Student: The target is a DUF494 family protein from the Patescibacteria group.

Target sequence: MVAAKKPNDGLGKLIRLLIDFDAFVVSEWPTTMEELLTILVDNDLLDDSNQGKVLSCETAEEQLAALVEMLIVDGILEPSYRKDLGLPEPEPSPLPSLG

Starting minibinder sequence: SEEKVFAPLLKQLSPEIRAFFKKNLKDFDKKMRRIRREAAAAGLGPGGKMSREDLEAKLRFNRRLFLYKMEKKLKGRASQAELAAIRAERPRQQ

The predicted pose of the binder on its target:
């Protein structure tokens, strides 16, 4: 059985999703989280403070999860895209959840 | 047109803020028409390269993105009530 997705596939898929949805226009696609975050801030899709929060995460997977959650909370990205990006669904809890 | 989609929101805005919103809608409307043309050229539905669901998701995404950018541009310019109206429109666009 072959796993369908590689560990870094989620960032590439997010970048493709955003470009395919015309969120920004670039002559060269970003290939790193730092490059993507710069583009998002320059296009007013992410605040500078949130850029720092994403980069403070220790792993690429944590950085991707943090960014995707920020985009979902801001209403830019639908929660259903977590699955497409290889991210786990948030677990139900007694705490209020965001819609 | 996208102006029709946002008509209820526009009625909640002062004339100055409404004019700014409408100015930005001109380019956004062109973007949305381009998206629809590209989807039609790719072929919608079974046997085509894009499903109707994919198109609608892309349209909803871009409307939410437009509203997000408008809110950022209008911080410090629009009233709190106007900013709240713009923010509340995002869930209405699903």
């Amino acid at each position: 059985m072959v796993a369908a997705k590689k560990p870094n596939d989620g960032l590439g898929k997010l970048i493709r999703l955003l470009i395919d949805f015309d969120a920004f226009v670039v002559s060269e696609w970003p290939t790193t989280m730092e490059e993507l975050l710069t583009i998002l801030v320059d296009n007013d899709l992410l605040d500078d403070s949130n850029q720092g929060k994403v980069l403070s995460c220790e792993t690429a997977e944590e950085q991707l999860a943090a960014l995707v959650e920020m985009l979902i909370v801001d209403g830019i990205l639908e929660p259903s895209y977590r699955k497409d990006l290889g991210l786990p669904e948030p677990e139900p809890s007694p705490l209020p959840s965001l819609g | 047109s996208e102006e029709k989609v946002f008509a209820p929101l526009l009625k909640q805005l002062s004339p100055e803020i409404r004019a700014f919103f409408k100015k930005n809608l001109k380019d956004f409307d062109k973007k949305m028409r381009r998206i629809r043309r590209e989807a039609a050229a790719a072929g919608l539905g079974p046997g085509g390269k894009m499903s109707r669901e994919d198109l609608e998701a892309k349209l909803r995404f871009n409307r939410r993105l437009f509203l997000y950018k408008m809110e950022k541009k209008l911080k410090g310019r629009a009233s709190q009530a106007e900013l709240a109206a713009i923010r509340a429109e995002r869930p209405r666009q699903q």

Tutor: Every structure and binding outcome here is computed, not measured.

Student: What does Arg34Glu do in the binder's second helix?

Tutor: It is predicted to leave binding about the same. Arg34 forms a salt bridge with target Asp22, whereas glutamate finds no lasting partner. That bridge seems dispensable, perhaps because binder Lys58 also pairs with Asp22. The starting design stays.

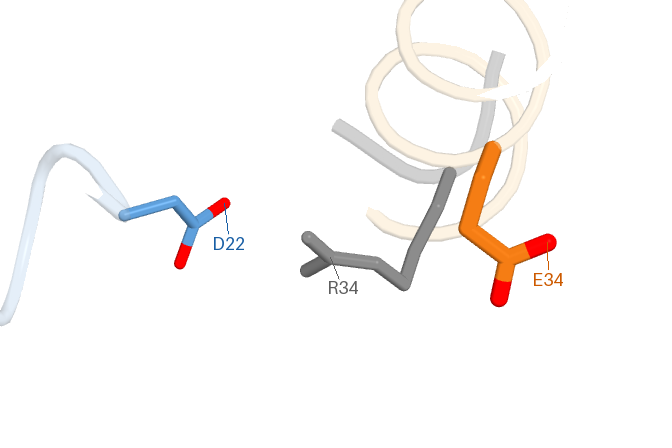
Arg34Glu is shown with target Asp22, with the old side chain gray, the new one orange and the target blue. These views use one predicted model apiece and draw its polar contacts as dashes; a bond that most other predictions lack is treated as absent in the text.

Student: And Asn62Gln, in the third helix?

Tutor: Predicted binding hardly changes, so Asn62 remains. Asparagine hydrogen-bonds to the backbone of target Phe21, and the longer glutamine also reaches that of Asp22. Meanwhile binder Lys31 stops resting against Asp22, which may cancel the gain.

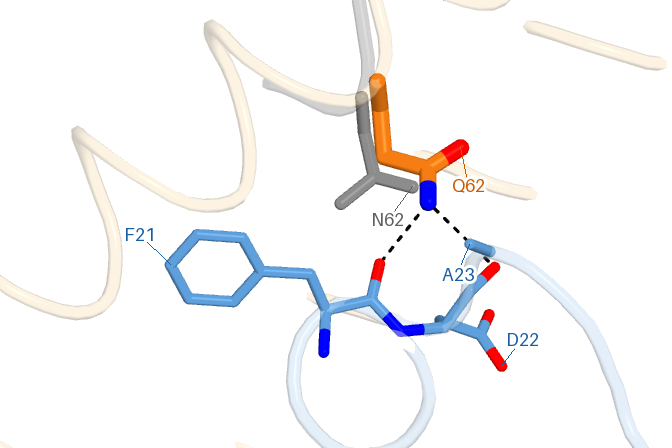
Asn62Gln is shown with target Phe21, Asp22 and Ala23.

Student: What about Phe61Ser, next door?

Tutor: This mutation is predicted to weaken binding and is dropped. The phenylalanine ring lies against a hydrophobic patch formed by target Leu18, Phe21, Ala23 and Ile76. With serine, the binder cannot be placed reliably. A small polar side chain probably leaves that patch uncovered.

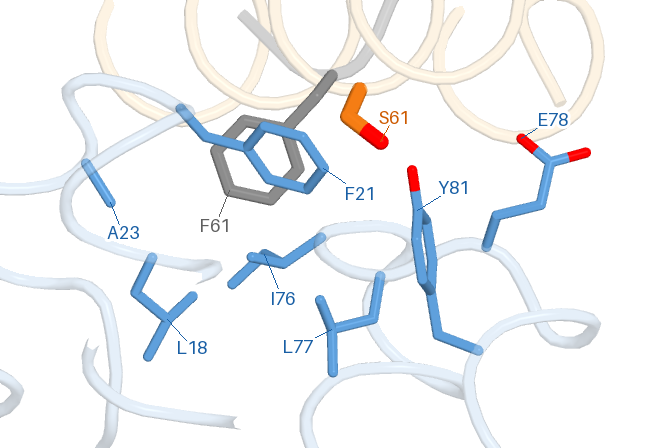
Phe61Ser is shown with target residues including Leu18, Phe21, Ala23 and Ile76.

Student: How does Lys69Phe fare, further along that helix?

Tutor: It is also predicted to weaken binding, so Lys69 stays. The lysine leans on target Leu45, but the mutant's placement is too uncertain to read contacts from. A rigid ring may suit this acidic stretch of the target less well than a flexible, positive side chain.

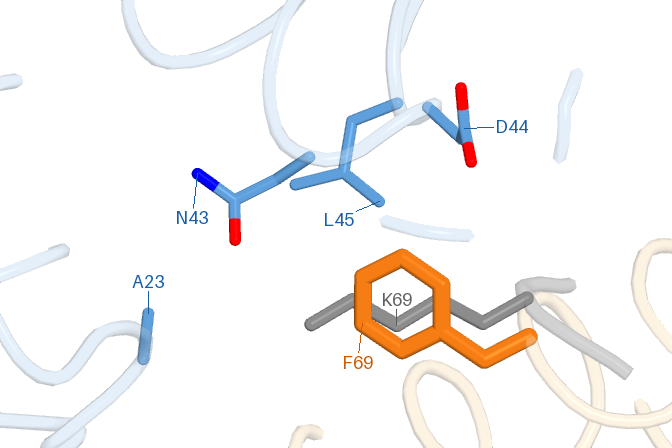
Lys69Phe is shown with target Ala23, Asn43, Asp44 and Leu45.

Student: What happens with Phe61Tyr?

Tutor: Binding is expected to stay much the same. Tyrosine still touches target Phe21, Ala23 and Ile76 and adds a hydrogen bond to the Ile76 backbone. However, it loses target Leu18, and binder Arg64 loses its bond to the backbone of target Gly75. The trade looks even, and Phe61 is retained.

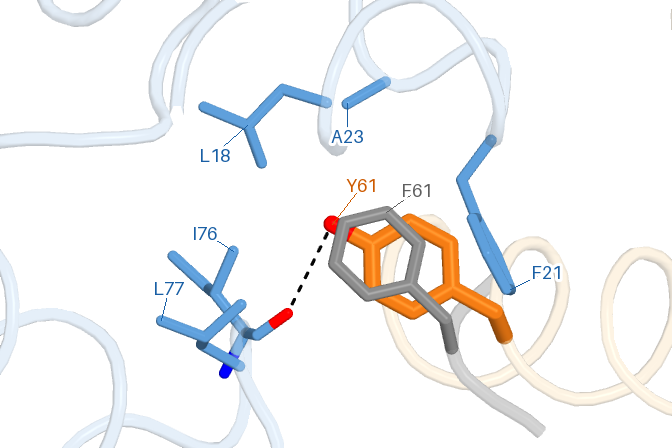
Phe61Tyr is shown with target Leu18, Phe21, Ala23, Ile76 and Leu77.

Student: And Leu65Val, one helical turn away?

Tutor: That is predicted to strengthen binding, making this mutant the best design so far. Leucine touches target Ala23 and Leu45. Valine keeps only Leu45, but binder Phe61 now reaches target Leu77. The shorter hydrophobic side chain may let the helix settle more comfortably against the target.

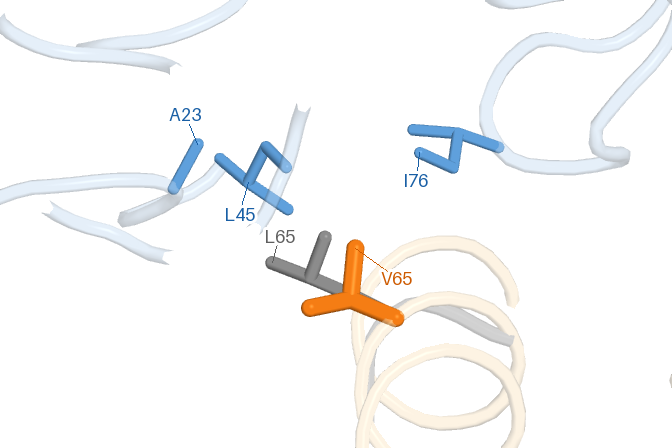
Leu65Val is shown with target Ala23, Leu45 and Ile76.

Student: With Val65 in place, what does Arg90Ile do in the fourth helix?

Tutor: It is predicted to strengthen binding further and is carried forward. Arginine hydrogen-bonds to the backbone of target Asp74, while isoleucine sits against Gly75, whose lack of a side chain allows a close approach. Binder Tyr68 and Arg87 now hydrogen-bond to Asp74, and Arg87 also rests against it. These gains apparently outweigh losing the salt bridge from binder Arg60 to target Glu78 and Phe61's contact with target Leu77.

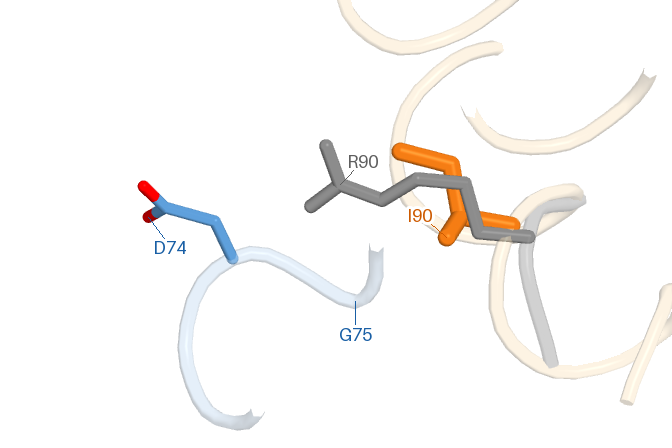
Arg90Ile is shown with target Asp74 and Gly75.

Student: What comes of Phe61Leu on that design?

Tutor: Leucine is predicted to weaken binding greatly, so Phe61 stays. Of the target patch under the ring, it holds only Phe21, giving up Leu18, Ala23 and Ile76. Salt bridges gained elsewhere do not make up the difference. Hydrophobicity alone seems insufficient without the ring's reach and flat shape.

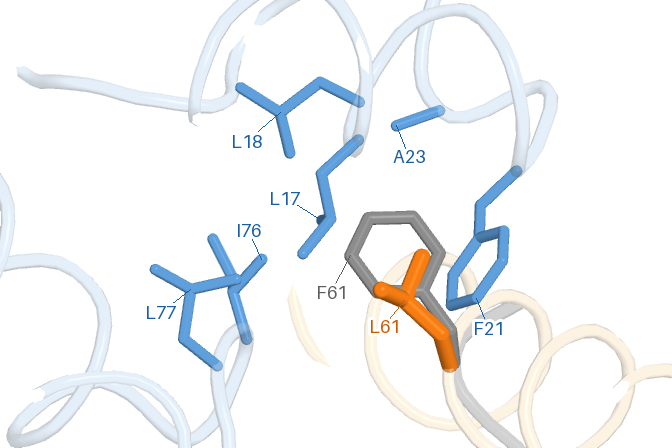
Phe61Leu is shown with target Leu17, Leu18, Phe21, Ala23, Ile76 and Leu77.

Student: How about Lys31Leu, back in the second helix?

Tutor: This one is predicted to weaken binding and is set aside. Lysine donates a hydrogen bond to the backbone of target Asp22. Leucine's side chain cannot, and makes no stable contact. Binder Arg34 also loses its bridge to Asp22, but since Arg34Glu is tolerated in the starting design, losing the lysine's own bond or charge is the likelier cause.

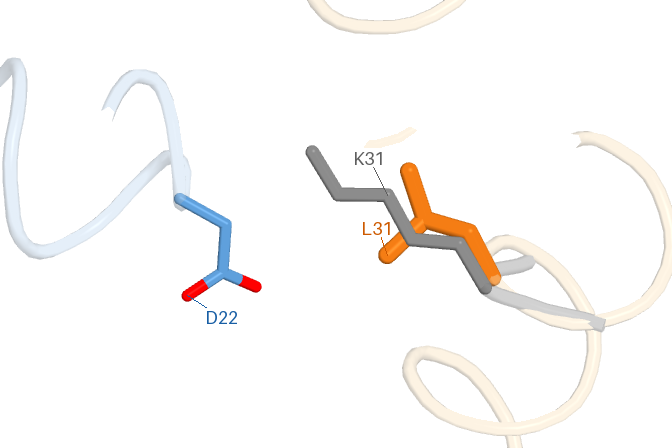
Lys31Leu is shown with target Asp22.

Student: What does Phe61Tyr do now that Val65 and Ile90 are present?

Tutor: Here it is predicted to weaken binding sharply, and Phe61 is kept. Phenylalanine still covers its hydrophobic patch, while the tyrosine mutant has no dependable bound arrangement. Perhaps the altered interface no longer has room for the hydroxyl. A mutation that is neutral in one design need not be neutral in another.

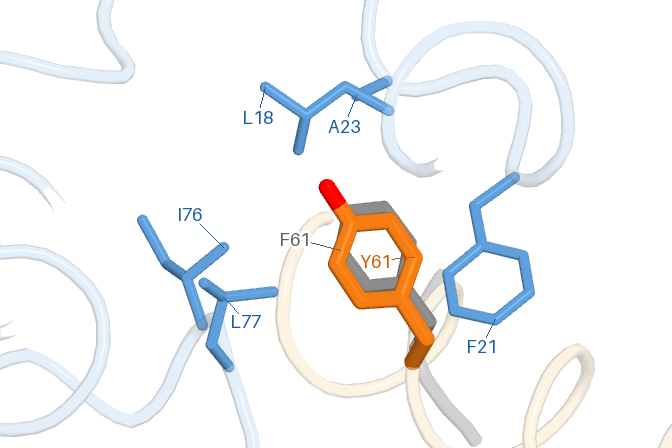
Phe61Tyr is shown with target Leu18, Phe21, Ala23, Ile76 and Leu77.

Student: And Ile90Val?

Tutor: Modelled binding is essentially unchanged, so Ile90 remains. Both side chains rest on target Gly75, although in the mutant binder Lys69 loses touch with target Leu45. Either branched hydrophobic residue appears adequate.

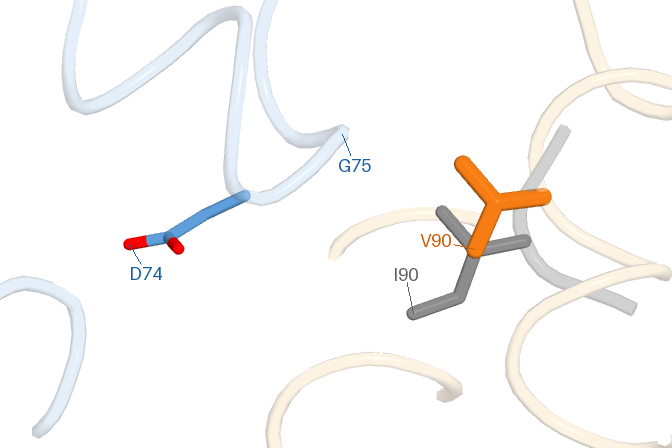
Ile90Val is shown with target Asp74 and Gly75.

Student: What about Ala57Trp, in the third helix?

Tutor: Tryptophan is predicted to weaken binding by a wide margin and is not adopted. Alanine only grazes target Phe21 and Tyr81. Tryptophan presses on both and on target Glu78, to which it also hydrogen-bonds. Binder Lys69 loses its bond to the backbone of target Asn43, but the contacts do not clearly explain so large a drop. The bulk may disturb how the helix sits.

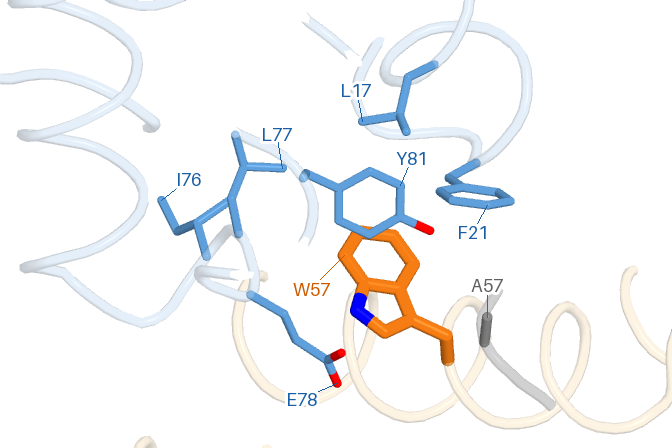
Ala57Trp is shown with target residues including Phe21, Glu78 and Tyr81.

Student: How does Val65Asn turn out?

Tutor: It is predicted to weaken binding severely, so valine stays. Both residues touch target Leu45, but a polar amide against a leucine probably sheds water without gaining hydrogen bonds in return. Binder Arg64 also loses its bond to the backbone of target Ile76, though other contacts appear elsewhere.

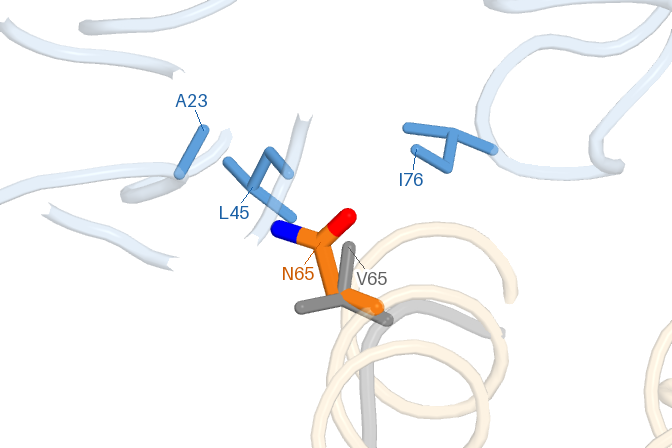
Val65Asn is shown with target Ala23, Leu45 and Ile76.

Student: And restoring the original residue with Val65Leu?

Tutor: Going back is predicted to weaken binding, and Val65 is retained. Leucine touches target Ala23 and Ile76 as well as Leu45, yet binder Lys69 and Arg87 lose their bonds to the backbones of target Asn43 and Val73, respectively. As before, the compact residue seems to fit better despite touching less.

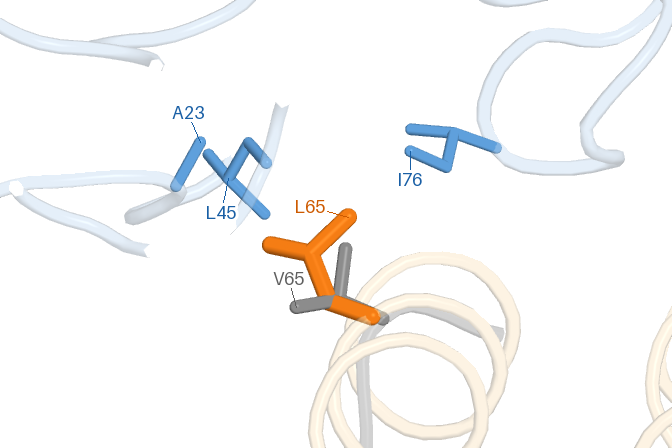
Val65Leu is shown with target Ala23, Leu45 and Ile76.

Student: What does Pro91Ala do in the fourth helix?

Tutor: It is predicted to strengthen binding and joins the best design so far. Neither residue makes a lasting target contact, so the effect is presumably indirect. Alanine suits a helix better than proline, which lacks a backbone amide hydrogen. Elsewhere, binder Arg60 regains its salt bridge with target Glu78, while binder Arg87 stops nestling against target Asp74.

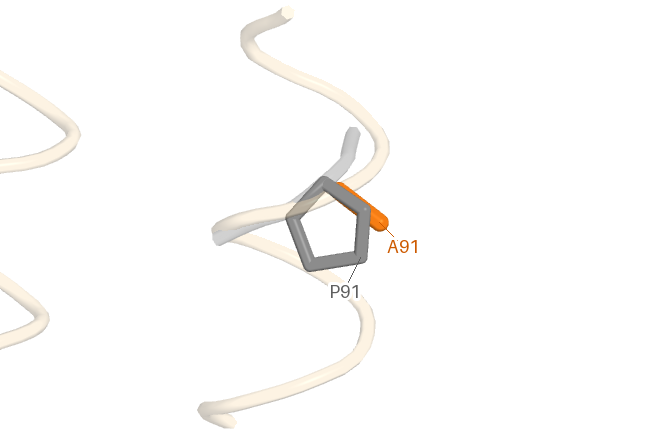
Pro91Ala is shown with no target residue near enough to draw.

Student: And Tyr68Ala, in the third helix?

Tutor: Removing the ring is predicted to weaken binding, so Tyr68 stays. Tyrosine spans target Leu45, Asp74 and Ile76 and hydrogen-bonds to Asp74, whereas alanine reaches only Ile76. The salt bridges from binder Arg60 and Lys72 to target Glu78 and Asp47 also vanish, suggesting that the tyrosine helps position the helix.

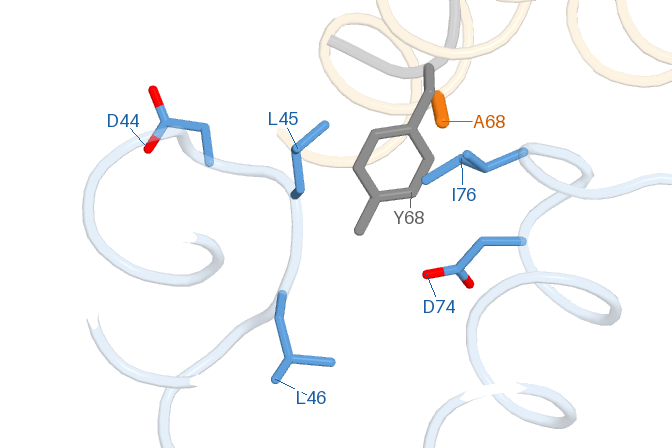
Tyr68Ala is shown with target Asp44, Leu45, Leu46, Asp74 and Ile76.

Student: Which design is best overall?

Tutor: The one combining Leu65Val, Arg90Ile and Pro91Ala. Together they are predicted to strengthen binding greatly over the start, and the interface is modelled with confidence.

Final sequence: SEEKVFAPLLKQLSPEIRAFFKKNLKDFDKKMRRIRREAAAAGLGPGGKMSREDLEAKLRFNRRVFLYKMEKKLKGRASQAELAAIRAEIARQQ

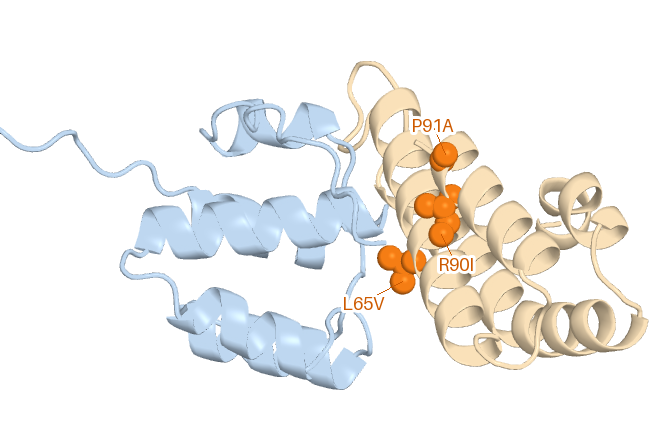
The final complex is shown with the target pale blue, the binder pale orange and the side chains changed by Leu65Val, Arg90Ile and Pro91Ala as orange spheres.

Student: So what does this target want from a binder?

Tutor: The predictions favor a closely fitted hydrophobic face on the binder's third helix. That means phenylalanine at 61 over target Leu18, Phe21, Ala23 and Ile76, a compact valine at 65 against target Leu45, and tyrosine at 68 reaching target Asp74. In the fourth helix, they favor isoleucine or valine at 90 against target Gly75, and alanine over proline at 91.

Around that core, positive side chains suit the acidic target. Binder Lys31 and Lys69 both do better than the hydrophobic replacements tried. Binder Lys58, Arg60, Arg64 and Lys72 form salt bridges, though no mutant tests them directly.

The predictions argue against serine or leucine at 61, and against tyrosine there once Val65 and Ile90 are present. They also disfavor asparagine or leucine at 65, alanine at 68 and a bulky tryptophan at 57. On this surface, fit appears to matter more than added contacts.